Redesigning a minibinder for segregation and condensation protein B

The target is segregation and condensation protein B from unclassified Bacillota, possibly a single domain of it.

Target sequence: MRQPSRGCKGNRDVEQTFIPETLERLMAALEAILFASPEPVPTDSLVRLTGWDGEGVQAALRLLRQRLEASDRGLCLLQVAGGWQLATKPEFAGLISSLLEPRPPAPLSQAALETLAIIAYRQPITRAEIEQLRGVRVDSALQSLLERELVEEAGRADAPGRPILYRTTQRFLEWTGLNSLADLPPLPEEPPHSPPAGGSD

Starting minibinder: FSYHIYMRGFLYVRARKLIELYAPEEEKESYFERLEYIAENYDDPDEFFEQAQELLSELSYYQWLALGGRGFD

Co-folded model of the target and the binder:
């Protein structure tokens, strides 16, 4: 059955599309949504899209994950960046590699990684503050991180010149495999020096 | 000195997460052993970075494949 082009079709189609009637239908709907999404989908979005409550969506996600774990399925369900994402199973990496030539993009430079790590732990932070920690200019490193969408502008500091503040993005969480920034390990204590730079408070 | 601890902890946790999510099951223990060896044996930041980056290049390739080549550039 074909449907006409989307638009405002009156109240029947626009506000509440079809709610899955059973848990099995919910699992199928979640699988379709996750397949269609280019990025992890938060549970709250899945609740909104399917019309089920959070407990029902979580139960369906657990069942979907278990079903996909069967050896006759090629996909798995990841929980990353505060959301859910379909991926191919690692055992098929060789097959996928044969399909997806050329090779993946180059990794970040050491300077960009150092800058990114500082932002991850000290956000929101200005370019000048990053430069103070690194002892060098970070224009090129910061531009690379912005182009890759691993960091973004987070407003302006209340300081002379109102410099731009930077923070990490949802794409950063995907890239690292973290669910949230809270999963970053704590920094170790700095060794004492005389005089110390400040230490942890 | 001080900013190297940011990168060290960050690279370590990223490697652990990428192993957990994307490494083939039969290779996971080998990757974890390699990561722990790097963490325990490379105190120099530049040497740590070189070793961790080699490991992370392999893991990020697995990540890129798992996401259908729509991974990070």
């Amino acid at each position: 059955m074909r449907q006409p082009s989307r638009g405002c079709k009156g109240n029947r189609d626009v506000e509440q599309t079809f709610i899955p009637e059973t848990l099995e239908r919910l699992m199928a709907a979640l699988e379709a949504i996750l397949f269609a999404s280019p990025e992890p989908v938060p549970t709250d979005s899945l609740v909104r899209l399917t019309g089920w409550d959070g407990e029902g969506v979580q139960a369906a996600l657990r069942l979907l994950r278990q079903r996909l774990e069967a050896s006759d399925r090629g996909l798995c369900l990841l929980q990353v960046a505060g959301g859910w994402q379909l991926a191919t199973k690692p055992e098929f990496a060789g097959l996928i590699s044969s399909l997806l030539e050329p090779r993946p993009p180059a990794p970040l430079s050491q300077a960009a990684l150092e800058t990114l790590a500082i932002i991850a732990y000290r956000q929101p932070i200005t370019r000048a503050e990053i430069e103070q920690l690194r002892g060098v200019r970070v224009d090129s490193a910061l531009q690379s991180l912005l182009e890759r969408e691993l960091v973004e502008e987070a407003g302006r500091a209340d300081a002379p010149g109102r410099p731009i503040l930077y923070r990490t993005t949802q794409r950063f969480l995907e890239w690292t495999g973290l669910n949230s920034l809270a999963d970053l390990p704590p920094l170790p204590e700095e060794p004492p020096h005389s005089p110390p730079a400040g230490g942890s408070d | 000195f001080s900013y190297h601890i940011y990168m060290r902890g960050f690279l370590y946790v990223r490697a652990r997460k990428l192993i957990e999510l994307y490494a083939p099951e039969e290779e996971k223990e080998s990757y974890f052993e390699r990561l722990e060896y790097i963490a325990e044996n490379y105190d120099d930041p530049d040497e740590f970075f070189e070793q961790a980056q080699e490991l992370l290049s392999e893991l990020s390739y697995y990540q890129w494949l798992a996401l259908g080549g729509r991974g990070f550039d």

Nothing here is measured in a lab: every structure and every outcome is a computer prediction.

The first variant changes both ends of the binder, with F1H and D73E. F1 rests against the target's E190, and D73 against its P105. The pair leaves the predicted hold on the target about as it was, so the starting design remains the running best. H1 finds no lasting partner, while E73 forms a salt bridge with the target's R148. Contacts at mobile chain ends may simply count for little.

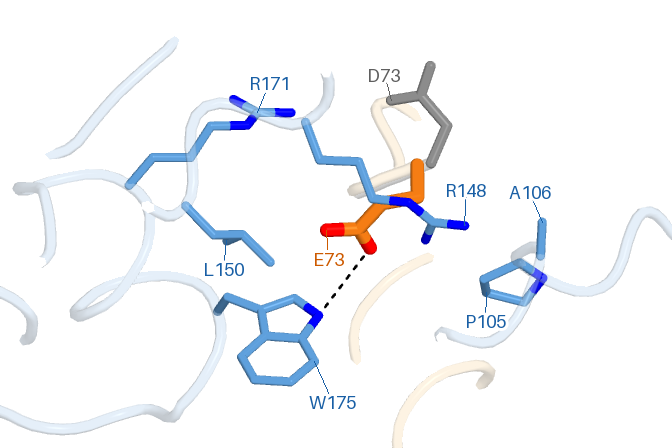
D73E, with the old side chain in gray, the new one in orange, and target residues including P105 and R148 in blue. These views use one predicted model apiece and draw its polar contacts as dashes; the description keeps to bonds found in a majority of the models.

Next come F1M, M7F and F10L. F1 touches the target's E190, while in the binder's first helix M7 meets target residues Q110 and E114, and F10 sits among L116, A117, F172, W175 and T176. Versus the running best, this variant is predicted to bind better, and all three changes are carried forward. F7 adds the target's L113 to its contacts, L10 keeps its neighbors except T176, and M1 makes no stable contact. The ring at position 7 plausibly covers more hydrophobic surface, though no change can be credited alone.

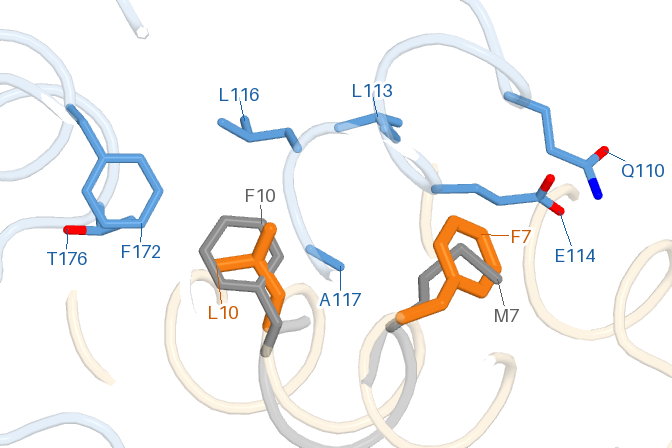
F10L and M7F, with target residues including L113, L116 and F172.

I5F, Y22L and Q63Y replace binder residues that respectively touch the target's L187 and P188, lean on its L78, and hydrogen bond to its E174 backbone. What they produce is much weaker predicted binding, and they are dropped. Y63 keeps the hydrogen bond, but F5 loses L187, and L22 leaves L78 to the binder's L21. Poorer packing at both ends of the first helix may contribute.

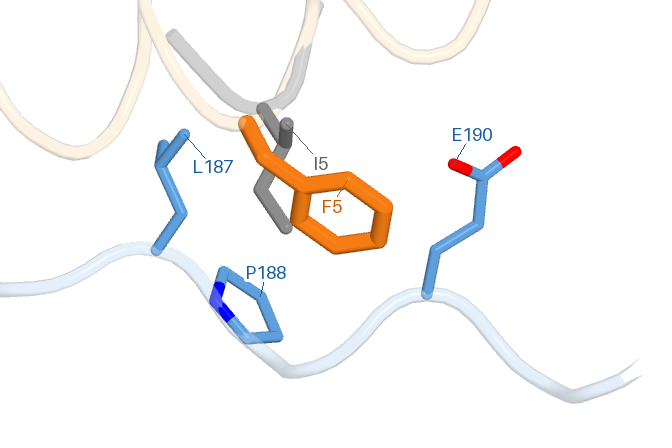
I5F beside the target's L187, P188 and E190.

Another variant pairs R14I with L67V. R14 lies against the target's W175 and T176 and hydrogen bonds to the W175 backbone, while L67 touches the target's Q85. The computed outcome is a loss of binding, so neither change stays. I14 keeps both neighbors, but its side chain cannot make the hydrogen bond, and V67 only grazes the target's Q85 and A87. Either loss could matter.

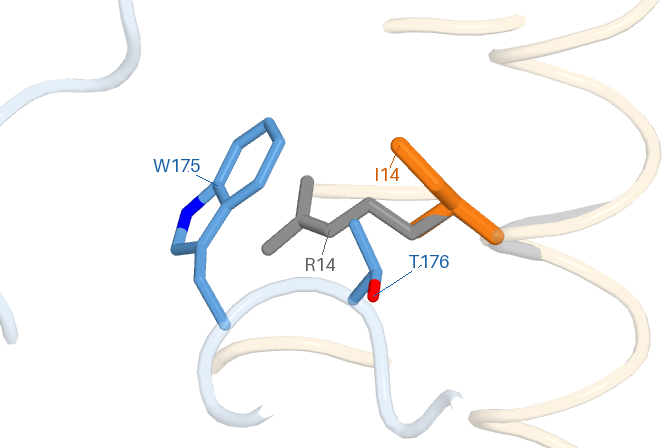
R14I with the target's W175 and T176.

Y3R and K17Y both fall in the first helix. Y3 spreads over the target's E114, I118, L133 and R134, and K17 lies along its G177 and L178. This variant's predicted affinity is far lower than that of the running best, and it is set aside. Y17 gains a hydrogen bond to the target's E174 backbone. R3 forms a salt bridge with E114, but gives up I118 and L133 and brings positive charge close to R134. The binder's I5, F7 and L10 also lose contacts, so the new polar bonds probably fail to repay the lost packing.

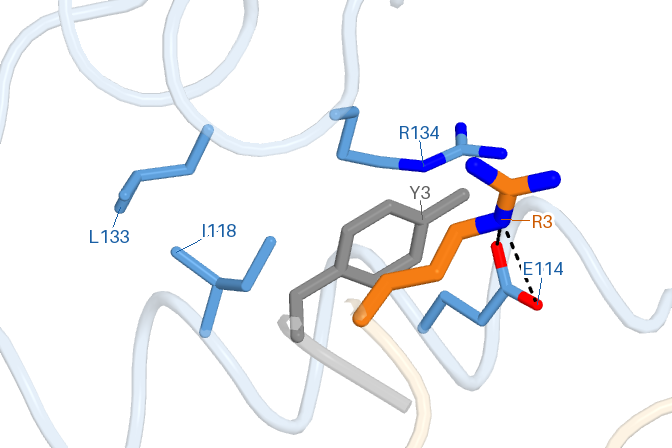
Y3R among the target's E114, I118, L133 and R134.

Y62Q comes with D73F. In the running best, Y62 sits on the target's A93, while D73 touches its A106 and forms a salt bridge with its R148. The changes leave the modelled grip much as it was and are not kept. Q62 only brushes A93, while F73 trades the salt bridge for a backbone hydrogen bond and settles against the target's R171, E174 and W175. Gains and losses may cancel.

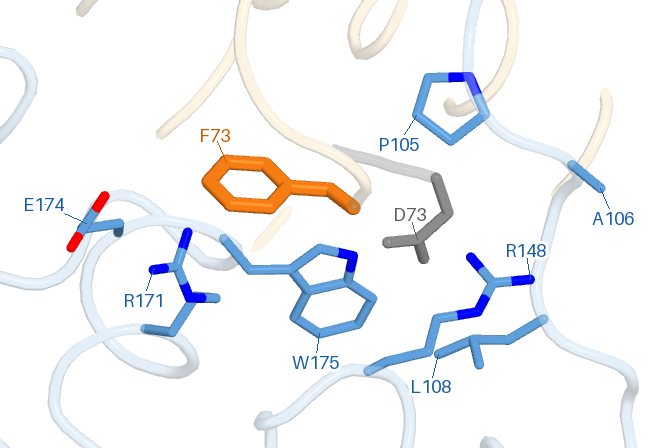
D73F with target residues including R148, R171, E174 and W175.

Y6F, K17L and Y22F each remove a polar group. Y6 nestles among the target's A117, I118, Y121, R122 and L187, hydrogen bonding to R122; K17 touches its G177 and L178, and Y22 its L78. Versus the running best, the variant is expected to bind about equally well, and nothing is carried forward. The bond to R122 goes but the packing survives, suggesting that the carbon parts of these side chains do most of the work.

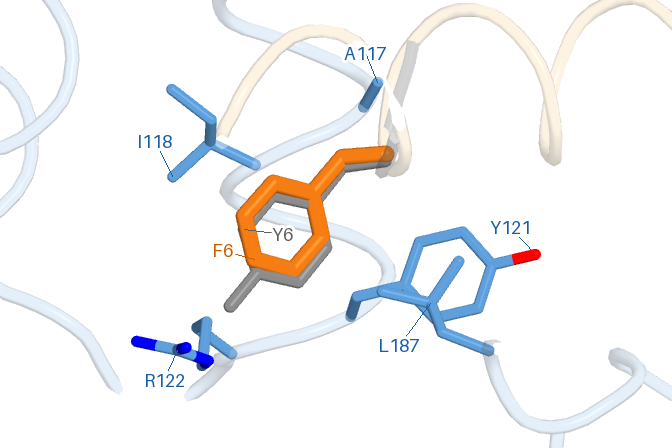
Y6F with the target's A117, I118, Y121, R122 and L187.

G9L and W64Y alter the first and third helices. G9 scarcely reaches the target's Y121 and P185, and W64 rests on L100 and P105 in a target loop. What the pair produces is tighter predicted binding, making this the new running best. L9 fits against Y121, P185 and L187 of the target, and Y64 shifts to its R103. Leucine likely fills empty space, and it generally suits a helix better than glycine, but this variant cannot separate the two changes.

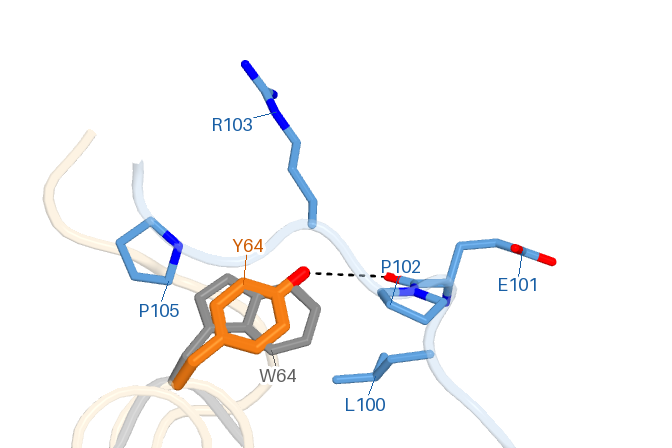
W64Y with target residues including L100, R103 and P105.

Then come A23V, F49Y and L65I. A23 skims the target's P90, F49 covers its Q110 and L113, and L65 meets its A93, I96 and S97. The predicted outcome is no real change in binding, and the running best stands. V23 and I65 keep the same neighbors. Y49 retains its packing and adds a hydrogen bond to the target's L108 backbone, perhaps offset by the binder's Y61 losing its bond to S97.

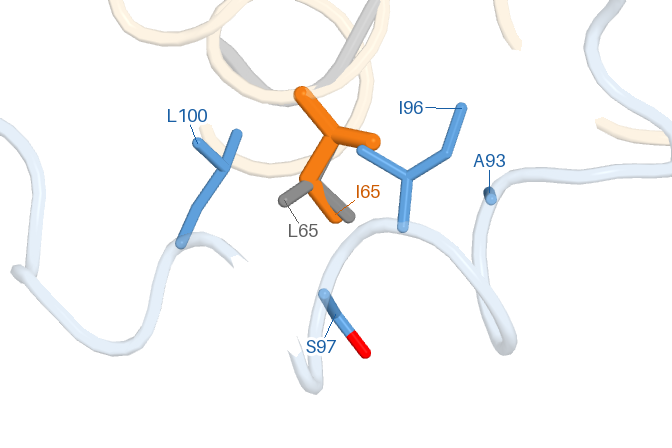
L65I with the target's A93, I96, S97 and L100.

L11K, P24Y and D46N are tried together. L11 touches the target's L113, P24 grazes its P90, and D46 hydrogen bonds to its Q110. The variant's computed affinity is much lower than that of the running best, and it is discarded. The contacts do not explain this: K11 and N46 keep their partners, and Y24 lies against the target's P90 and E91. One possibility is the cost of placing a charged lysine beside hydrophobic L113.

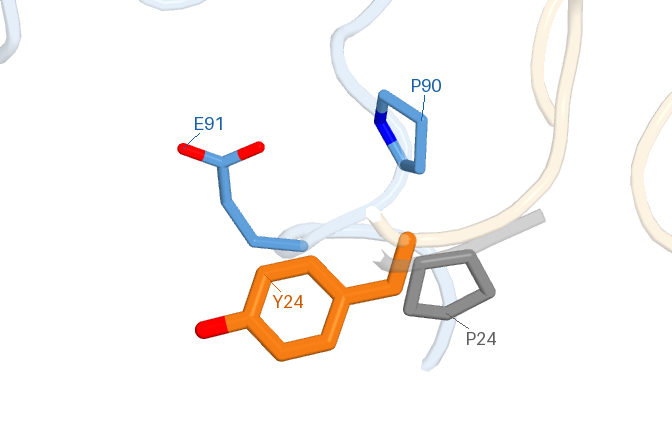
P24Y beside the target's P90 and E91.

L21H and L67F replace binder leucines that touch the target's G177 and Q85, respectively. They leave the predicted hold essentially as it was and are not adopted. H21 adds contact with the target's V80 and a hydrogen bond to the G177 backbone, and F67 extends to the target's A87. Extra contacts here seem to bring little net benefit.

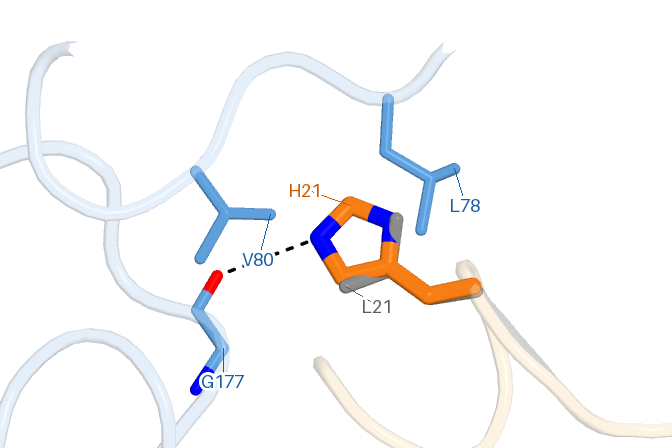
L21H with the target's L78, V80 and G177.

I5M, L11V and L67V change binder residues resting on the target's P188, L113 and Q85, in that order. The variant is predicted to bind about as well as the running best, which stays. M5 and V11 keep their partners, V67 hardly reaches Q85, and the binder's F72 loses its packing. Since L67V is tolerated here, R14I becomes the likelier cause of the earlier loss with that pair.

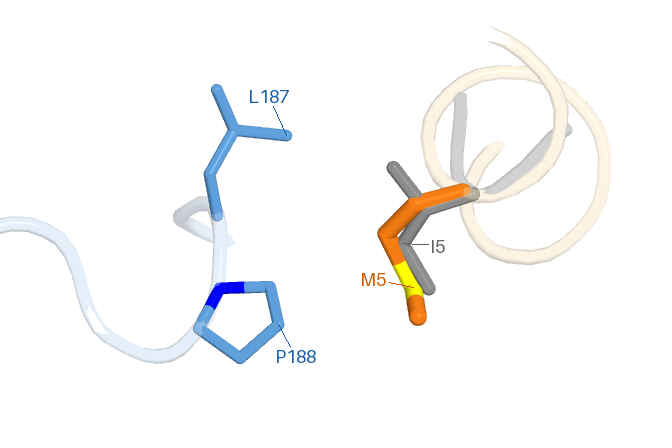
I5M beside the target's L187 and P188.

The next variant combines R14L, A23M and F49T. R14 hydrogen bonds to the target's W175 backbone, A23 brushes its P90, and F49 lies over its Q110 and L113. What these changes produce is far weaker modelled binding, and none is kept. M23 remains peripheral, L14 loses the hydrogen bond, and T49 no longer reaches L113. The binder's F7 and F72 also shed contacts. Positions 14 and 49 may both contribute to the drop.

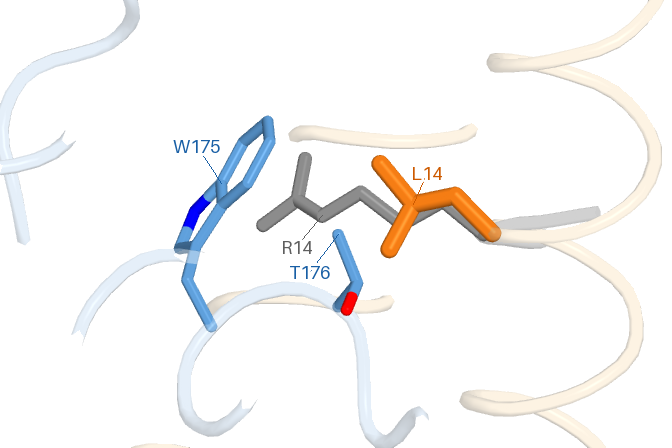
R14L with the target's W175 and T176.

V13N, R14H and F49N bring in polar side chains. V13 touches the target's P185, R14 holds its W175 and T176, and F49 covers its Q110 and L113. The outcome is a large predicted loss of binding, so the running best stands. N13 still meets P185, and H14 preserves the bond to the W175 backbone. N49 hydrogen bonds to Q110 but abandons L113, and the binder's F7 loses Q110. Keeping the bond at position 14 is apparently not enough, and the missing ring at 49 is a plausible cause.

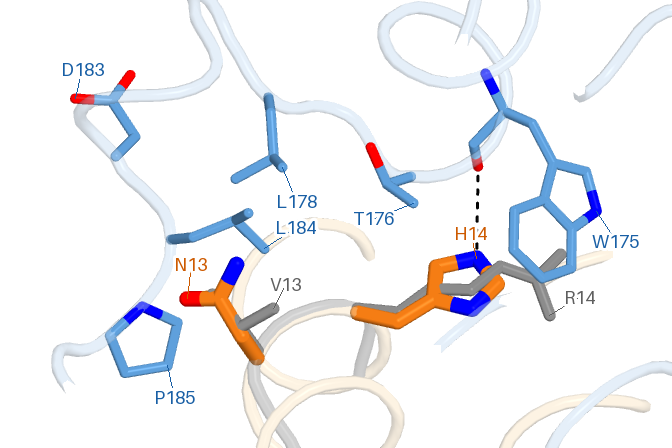
R14H and V13N with target residues including W175, T176 and P185.

V13T, A23V and F72M follow. V13 sits on the target's P185, A23 skims its P90, and F72, in the binder's tail, lies against the target's R171, E174 and W175. Predicted affinity seems about the same as that of the running best, and the changes are left behind. T13 and V23 keep the same neighbors, while M72 only grazes the target's P105 and R171. The tail's aromatic packing looks dispensable.

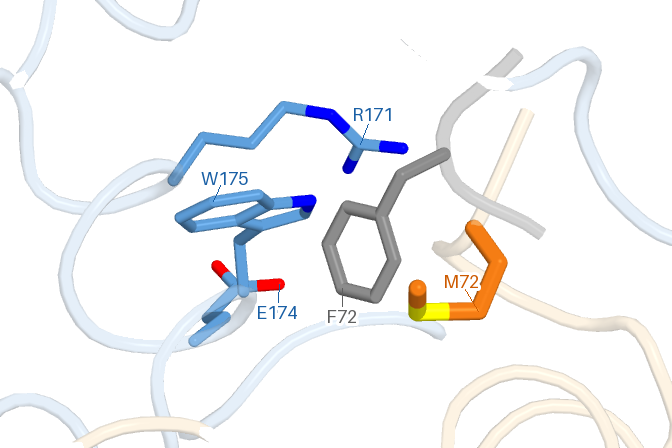
F72M with the target's R171, E174 and W175.

L9A and V13G change neighboring turns of the first helix. L9 touches the target's Y121, P185 and L187, and V13 shares P185. The pair leaves the computed hold about as it was, and the running best is retained. A9 keeps only Y121, G13 scarcely reaches P185, and the binder's I5 loses the target's P188. This tempers the space-filling explanation for G9L: that gain may owe more to replacing glycine at position 9, or to W64Y.

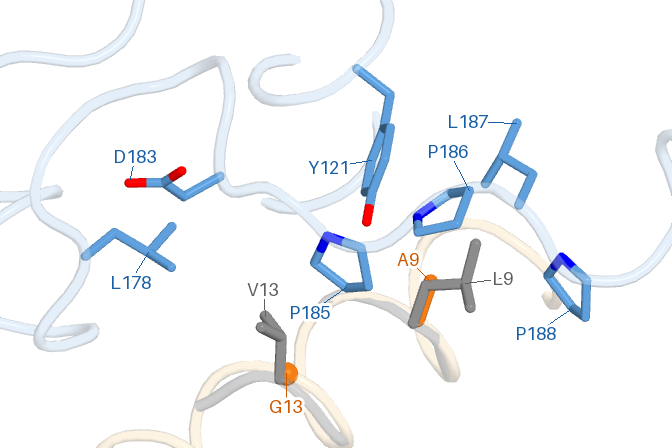
L9A and V13G with target residues including Y121, P185 and L187.

L9F, A23L and F49V replace binder residues that respectively meet the target's Y121, P185 and L187, brush its P90, and cover its Q110 and L113. Versus the running best, this variant is predicted to bind worse, and it is dropped. F9 adds the target's P188 and L23 stays peripheral, but V49 loses L113 and the binder's F7 again loses Q110. That pattern accompanies every smaller residue tried at 49, suggesting the ring both covers L113 and supports F7.

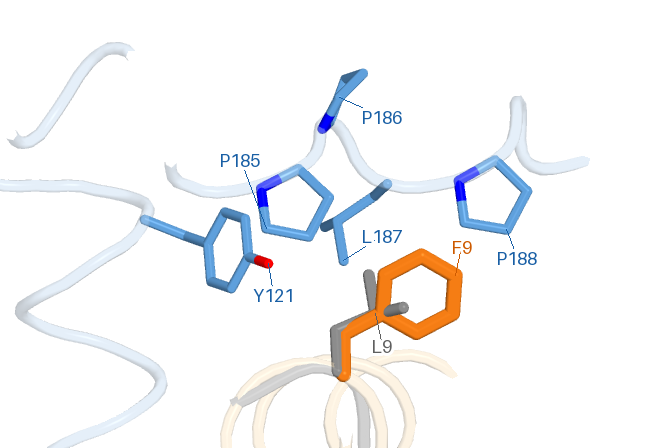
L9F with target residues including Y121, P185, L187 and P188.

The best design overall carries F1M, M7F, G9L, F10L and W64Y. It is predicted to bind better than the start, and its interface is modelled with confidence.

Final sequence: MSYHIYFRLLLYVRARKLIELYAPEEEKESYFERLEYIAENYDDPDEFFEQAQELLSELSYYQYLALGGRGFD

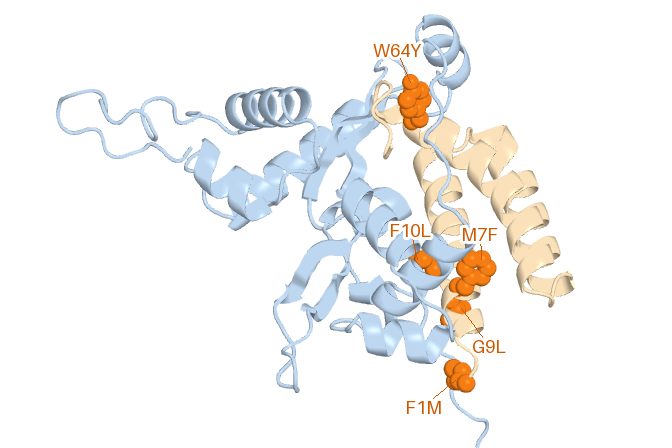
The whole final complex, with the target in pale blue, the binder in pale orange, and side chains that differ from the start as orange spheres.

The predictions favor a binder whose first helix lays hydrophobic side chains along the target helix running from Q110 to R122. On the binder, that means tyrosine at 3, tyrosine or phenylalanine at 6, phenylalanine at 7, leucine at 10, and leucine or valine at 11. Leucine or alanine serves at 9, and arginine at 14 reaches the target's W175 backbone. In the third helix, they favor an aromatic ring at 49 over the target's L113, with tyrosine at 64 and leucine or isoleucine at 65. Because changes always come in groups, each preference is an inference.

The predictions argue against shrinking binder position 49, replacing R14, or putting positive charge at 3 or 11, and against combining I5F, Y22L and Q63Y. The tail and positions 21 and 67 look more forgiving. Overall, they favor keeping the target's L113 and I118 covered with nonpolar side chains over trading that cover for a new hydrogen bond or salt bridge.